# Nanobody variants against the putative ribosomal N-acetyltransferase YdaF

The starting design is a nanobody (VHH) with no reliably predicted position on its target, YdaF. All structures and binding effects here are model predictions, so experiments might show something different.

Target sequence: MLLNKIKIETERLILKALSDDDANSLFTIFSDPIVMKYWNTEAWREVSQAHEFIASSTQAMNERSSLTLGVFLKDSNTLIGKVMLFSIDNESKRAEIGFGISRDFWGKGIVAEAANALIDYAFNKLNLRRIEAEIDPDNNASAKALTRLGFVQEGLLRQRWEINGVISDSAMYGLLAKDKAYSQT

Starting binder sequence: EVQLVESGGGVVQPGGSLRLSCAASGFTFSKYMMYWYRQAAGIERELIASIGRSGTTRYVDSVKGRFTISRDNSENTMYLQMNSLRAEDTGLYYCTANQYGYSGFSYIAVEKYWGQGTLVTVSS

Here is the predicted structure of the unmutated complex.
């Protein structure tokens, strides 16, 4: 199955590939410094950064190394964020998950709804065994979201990043396919 | 030292053709996404074409069918073949390179480089 053709529906959301028509909306979300507070890069400053992201994510999907889906509200088709699997390793059956959404939709269960749908796809359709997540240890909201999704903290990588002269650690989380199966029973 | 050097710009009549080159040095060319931007007078620069590490291409609608982006990883060079040129294609043409990596919750640009540009003028 071509990764750029995937469409996942949830109660409130459609997860589907981004196109160039989405660049302005994507830029609006990821140019917000509050959205980007715990990310390893600065907020976007130009809409061309959204276009380059879409081009690069399309290339990565063609190579099957990543899966990047826009998060759209089902009833309005409004883009409100993105979810991704990246660093897909088919031999070891693992990938890393990432997500970000517009501030206007925080605290509404949207991240959990979108992330669960992507996790289910990863385990059941891509046959992955393990999904990883990396967060800033001070990002308590993301830590709670990962724990609610069933992730377990597995470690702390000291001084992993230096962004604009600021050194930071990473908290590492893991989720296994069998963990998801047990929670369903 | 990283360098991106554009060449091949010039003055051409409407309907004519030009081939732009972007010679790269100081980084591992084959690992980078490559892009052409253009900037007309009084307008923000715009992305017009991109080419992935394996040669997958994308174009904006205004140049589709007229422009062809290509790359030669053995020569560390990207090209833009521009055919059926129009007056609105006049502008300064830049090449860029970036390499996206993964960090935290994002697929992010790790390094991005810009050339200085080459001027294309389409006039009768």
């Amino acid at each position: 199955m071509l990764l750029n053709k995937i469409k996942i529906e949830t109660e409130r959301l459609i997860l589907k590939a981004l196109s160039d028509d989405d660049a302005n909306s994507l830029f609006t979300i990821f140019s917000d410094p509050i959205v980007m507070k715990y990310w390893n890069t600065e907020a976007w400053r130009e809409v061309s950064q959204a276009h380059e992201f879409i081009a690069s994510s399309t290339q990565a999907m063609n190579e099957r190394s990543s899966l990047t889906l826009g998060v759209f509200l089902k009833d309005s088709n409004t883009l409100i964020g993105k979810v991704m699997l990246f660093s897909i390793d088919n031999e070891s059956k693992r990938a890393e998950i990432g997500f970000g959404i517009s501030r206007d939709f925080w605290g509404k269960g949207i991240v959990a709804e979108a992330a669960n749908a992507l996790i289910d796809y990863a385990f059941n359709k891509l046959n992955l065994r393990r999904i990883e997540a990396e967060i800033d240890p001070d990002n308590n909201a993301s830590a709670k979201a990962l724990t609610r999704l069933g992730f377990v903290q597995e470690g702390l990588l000291r001084q992993r990043w230096e962004i604009n002269g600021v050194i930071s650690d990473s908290a590492m989380y893991g989720l296994l396919a069998k963990d998801k199966a047990y929670s369903q029973t | 030292e990283v360098q991106l050097v554009e060449s091949g710009g010039g003055v051409v009549q409407p309907g004519g053709s030009l081939r732009l080159s972007c010679a790269a040095s100081g980084f591992t060319f084959s690992k980078y996404m490559m892009y052409w931007y253009r900037q007309a007078a009084g307008i923000e620069r715009e992305l017009i074409a991109s080419i992935g590490r394996s040669g997958t291409t994308r174009y904006v609608d205004s140049v589709k069918g007229r422009f062809t982006i290509s790359r030669d990883n053995s020569e560390n060079t990207m090209y833009l073949q521009m055919n059926s040129l129009r007056a609105e294609d006049t502008g300064l043409y830049y090449c860029t390179a970036n390499q996206y990596g993964y960090s935290g919750f994002s697929y992010i640009a790790v390094e991005k480089y810009w050339g200085q540009g080459t001027l294309v003028t389409v006039s009768s």

Numbering runs sequentially along each chain and follows no antibody scheme. Each candidate makes substitutions in the running best, initially the starting binder, and is compared with it.

1. Problem: What does p.Ile108Met/p.Lys112Glu do in CDR3? Solution: Predicted affinity decreases, and the start remains the running best. A branched side chain becomes flexible and a positive charge becomes negative, but neither binder docks convincingly enough for contacts to explain the loss.

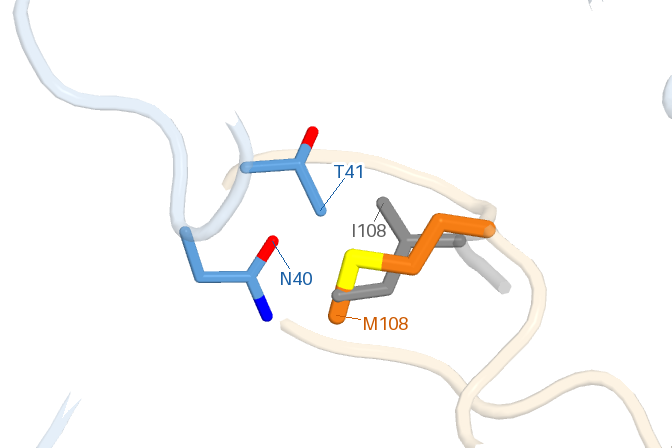
The p.Ile108Met site, with the old side chain gray, the new one orange, and target Asn40 and Thr41 blue. Here and below, any dashes link polar atoms that lie close in one sampled model; only those that persist from model to model count as bonds in the text.

2. Problem: How does p.Tyr35Arg/p.Phe105Tyr fare? Solution: The pair decreases predicted affinity and is dropped. CDR1 trades an aromatic ring for a charge while CDR3 gains a hydroxyl. With placement still uncertain, the cause stays open.

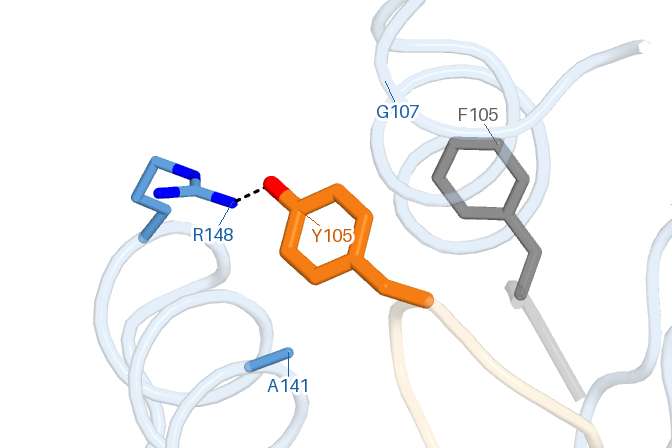
Shown is p.Phe105Tyr with target Gly107, Ala141 and Arg148, the old binder overlaid on the new pose.

3. Problem: What follows from p.Tyr100Asp/p.Lys112Gly in CDR3? Solution: Predicted affinity decreases relative to the start, which is retained. The loop loses two large side chains and becomes more negative, but there are no dependable contacts to interpret.

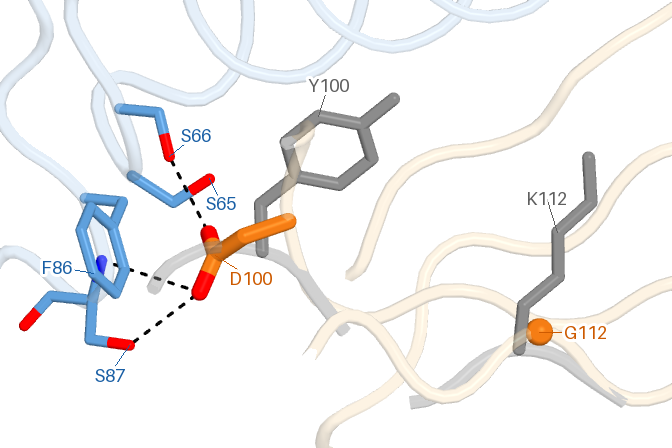
Target Ser65, Ser66, Phe86 and Ser87 accompany p.Tyr100Asp/p.Lys112Gly, the old binder overlaid on the new pose.

4. Problem: What happens with p.Gly52Lys/p.Arg53Asn in CDR2? Solution: Again predicted affinity decreases, and neither substitution is kept. The positive charge shifts one position and a flexible glycine disappears. How either version meets the target is unresolved.

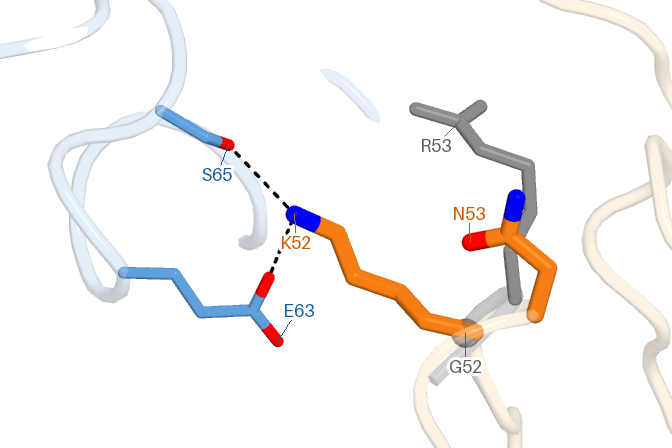
Here p.Gly52Lys/p.Arg53Asn appears with target Glu63 and Ser65, the old binder overlaid on the new pose.

5. Problem: What is the effect of p.Met33Ile/p.Arg58Lys? Solution: A decrease in predicted affinity leaves the start in place. The CDR1 site stays hydrophobic and the CDR2 site positive, so shape may matter, though no trustworthy pose supports that inference.

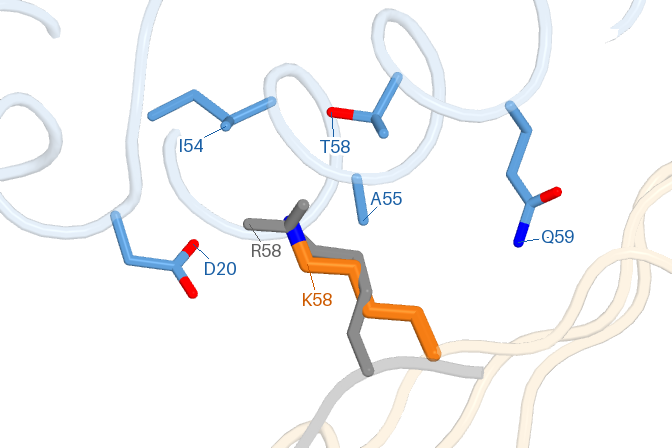
The p.Arg58Lys site with target Asp20, Ile54, Ala55, Thr58 and Gln59.

6. Problem: How does p.Thr56Ala/p.Ser103Arg fare? Solution: Predicted affinity increases, and this candidate becomes the running best. The binder now has a credible pose. In CDR3, Arg103 forms a salt bridge with target Glu134, hydrogen-bonds to target Asn40 and Ser168, and rests against target Asn40 and Trp161. Ala56 in CDR2 only grazes target Gln59 and Asn62. Arginine's reach and charge plausibly help anchor the loop, but neither substitution is tested alone.

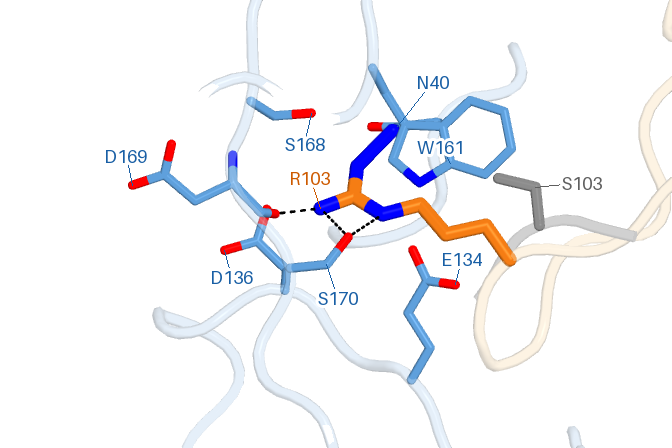
The p.Ser103Arg site with target residues including Asn40, Glu134, Trp161 and Ser168.

7. Problem: What does p.Met33Ile do by itself? Solution: It decreases predicted affinity, so methionine stays. Met33 in CDR1 lies against Ala55, Ser56 and Gln59 of a target helix, whereas the isoleucine variant has no settled pose. A flexible, unbranched chain probably follows this surface better.

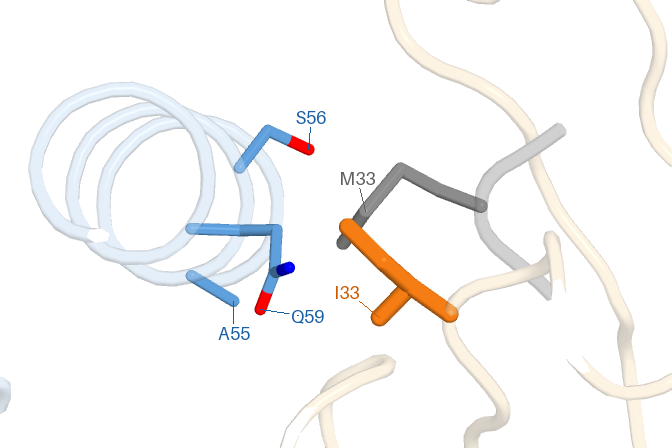
Target Ala55, Ser56 and Gln59 around p.Met33Ile.

8. Problem: What results from p.Tyr35Pro/p.Arg103Tyr? Solution: Predicted affinity decreases sharply, and the running best stands. Beforehand, Tyr35 in CDR1 leans on target Glu52, while binder Arg103 engages target Asn40, Glu134, Trp161 and Ser168. Afterwards, docking is uncertain. Proline may disturb the backbone and tyrosine cannot supply the salt bridge, so either could be responsible.

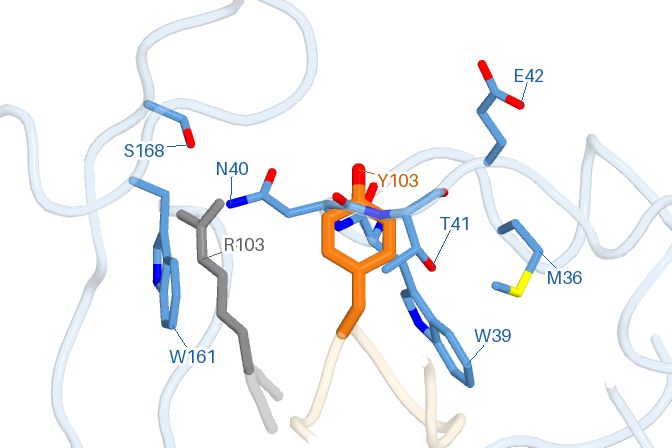
Shown is p.Arg103Tyr with target Trp39, Asn40, Trp161 and Ser168, the variant overlaid on the earlier pose.

9. Problem: What happens with p.Ser54Asp in CDR2? Solution: Predicted affinity increases, and the substitution is carried forward. Binder Ser54 hydrogen-bonds to target Gln59, whereas Asp54 only brushes target Gln59 and Asn62. However, neighbouring binder Arg53 gains packing and a backbone hydrogen bond with that same glutamine. The benefit may therefore be indirect, arising from how the loop settles.

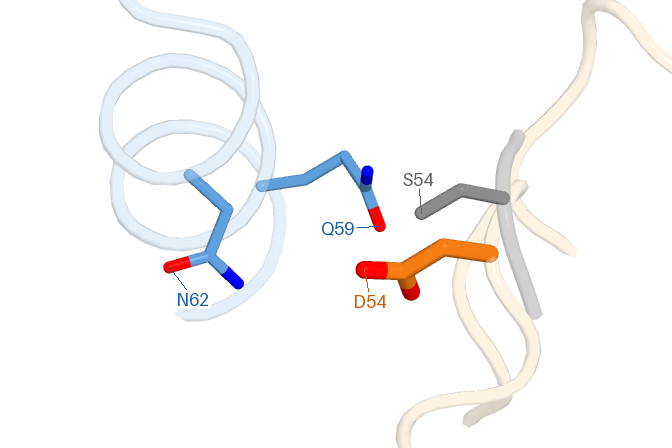
The p.Ser54Asp site beside target Gln59 and Asn62.

10. Problem: How does p.Met33Ile/p.Arg53Lys compare? Solution: A large decrease in predicted affinity rules it out. Binder Arg53 has a salt bridge to target Glu63 as well as its hold on target Gln59, but Lys53 scarcely meets either. Binder position 33 keeps target Gln59 and swaps target Ala55 for Ser56, while binder Arg58 gains contact with target Ile54. Positive charge alone seems insufficient at position 53, although the isoleucine, unfavorable by itself, may share the blame.

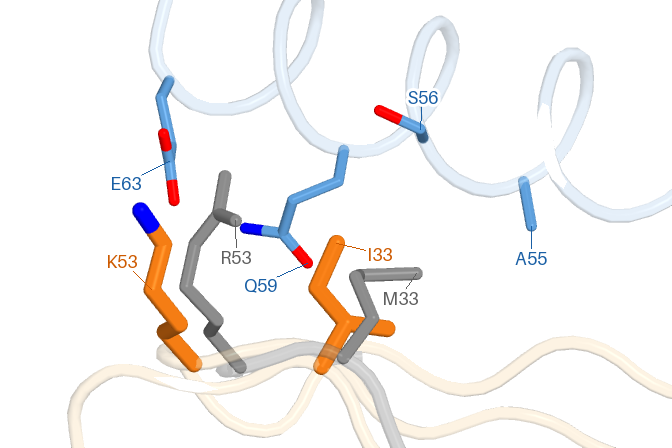
Target Ala55, Ser56, Gln59 and Glu63 with p.Met33Ile/p.Arg53Lys.

11. Problem: What does p.Arg53Gln/p.Asp54Asn do in CDR2? Solution: Predicted affinity decreases greatly, and both charged residues are retained. Binder Asn54 gains a hydrogen bond to target Gln59, but binder Gln53 makes only glancing contact with target Gln59 and Glu63. The new bond apparently cannot replace the arginine's salt bridge, packing and backbone bond.

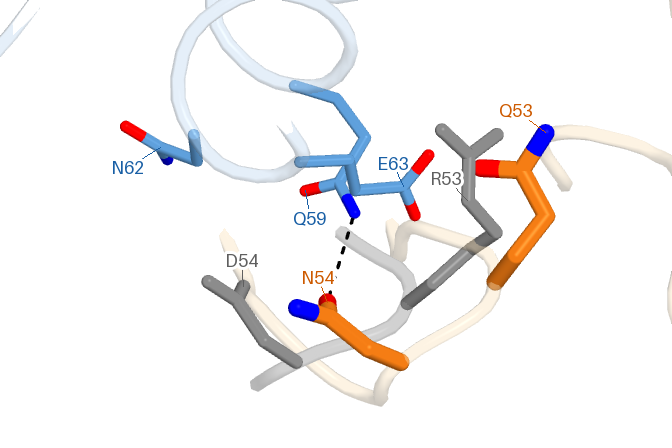
The p.Arg53Gln/p.Asp54Asn pair with target Gln59, Asn62 and Glu63.

12. Problem: What follows from p.Tyr100Lys in CDR3? Solution: This substitution steeply decreases predicted affinity and is discarded. Binder Tyr100 sits against target Ser56, and with lysine the complex is no longer well defined. A broad ring likely covers this part of the helix better than a narrow, charged chain.

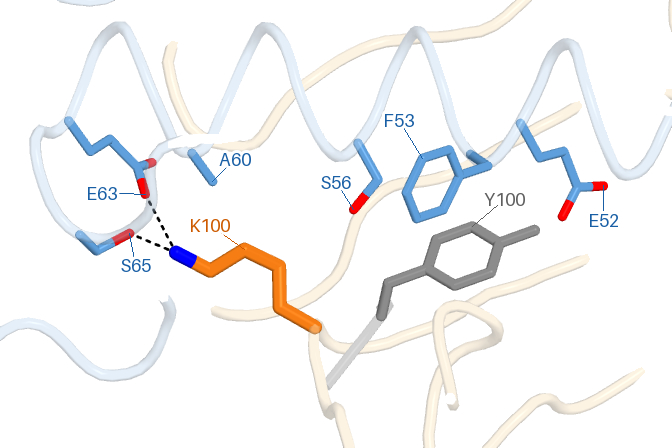
The p.Tyr100Lys site with target residues including Phe53, Ser56 and Ala60.

13. Problem: What is the effect of p.Gly52Asn/p.Tyr102Phe? Solution: Predicted affinity decreases markedly, leaving the running best unchanged. Gly52 in CDR2 lightly touches target Gln59, while Tyr102 in CDR3 hydrogen-bonds to target Ser66 and lies over target Met84 and Phe86. The variant cannot be placed with confidence. Crowding at the former glycine and loss of the tyrosine hydroxyl are both possible causes.

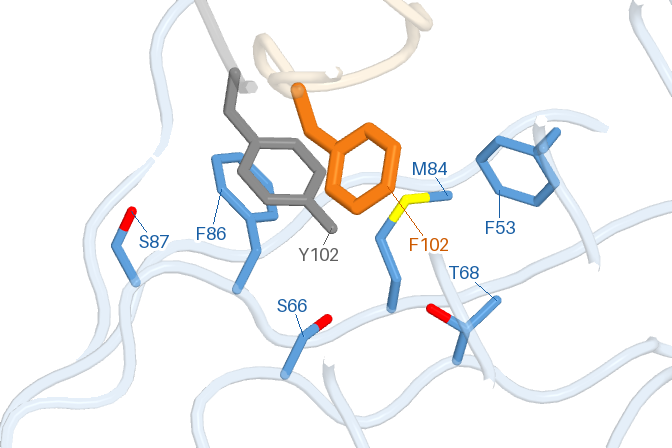
The p.Tyr102Phe site with target residues including Ser66, Met84 and Phe86.

14. Problem: How does p.Asp54Glu/p.Tyr102Gly fare? Solution: There is a large decrease in predicted affinity, and the pair is set aside. Glutamate lengthens a CDR2 side chain that only skims target Gln59 and Asn62. Glycine removes the CDR3 side chain that meets target Ser66, Met84 and Phe86, and no clear pose remains. Losing the ring is a plausible cause, though it is not isolated.

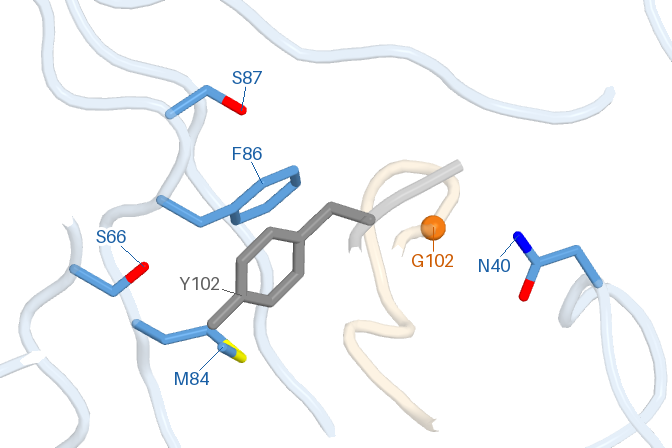
Target Asn40, Ser66, Met84, Phe86 and Ser87 around p.Tyr102Gly.

15. Problem: What happens with p.Phe105Pro/p.Ala109Val in CDR3? Solution: Predicted affinity increases greatly, and both substitutions are kept. Binder Phe105 contacts target Trp39, Glu134 and Ile135, with a backbone-to-backbone hydrogen bond to that glutamate. Pro105 gives up this bond and nestles against target Phe86 and Glu134. Binder Val109 just reaches target Glu52, where alanine has no lasting contact. Elsewhere, binder Asp54 gains a hydrogen bond to target Asn62, and binder Arg103 gains one to the backbone of target Asn40, although binder Asp61 approaches the like charge of target Asp21. Proline may stiffen the loop in a suitable shape, but its contribution cannot be separated from valine's.

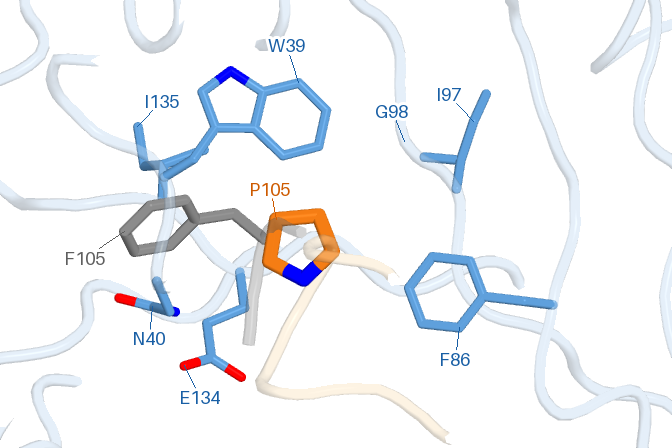
The p.Phe105Pro site with target residues including Trp39, Phe86, Glu134 and Ile135.

The best design overall carries p.Ser54Asp/p.Thr56Ala/p.Ser103Arg/p.Phe105Pro/p.Ala109Val. Its modelled interface is confident, and its predicted affinity is far above that of the start.

Final binder sequence: EVQLVESGGGVVQPGGSLRLSCAASGFTFSKYMMYWYRQAAGIERELIASIGRDGATRYVDSVKGRFTISRDNSENTMYLQMNSLRAEDTGLYYCTANQYGYRGPSYIVVEKYWGQGTLVTVSS

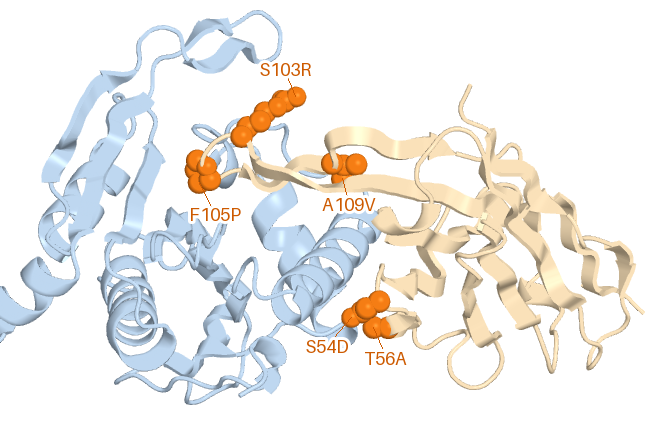
The whole final complex, with the target pale blue, the binder pale orange and side chains that differ from the start as orange spheres.

The predictions favor a binder that covers the target helix around Glu52 to Glu63 and extends CDR3 onto nearby strands and loops. Along the helix, they favor flexible binder Met33 against target Ala55 and Gln59, aromatic binder Tyr100 and Tyr107 around target Ser56, binder Arg53 paired with target Glu63, and binder Asp54 bonded to target Asn62. Binder Tyr35, Tyr37, Leu47, Asn98 and Lys112 surround target Glu52, and binder Arg58 pairs with target Asp20, though none of these six is tested alone.

Beyond the helix, the predictions favor aromatic binder Tyr102 over target Met84 and Phe86, and long, hydrogen-bonding binder Arg103 against target Asn40, Trp161 and Ile163. Compact Pro105, tested together with Val109, also suits the binder loop. The earlier hydrogen bond to target Ser66 and salt bridge to target Glu134 are absent from the final interface, so neither appears essential. The predictions argue against isoleucine at binder position 33, lysine at 100, and combinations that replace the arginines at 53 or 103 or the tyrosines at 35 or 102.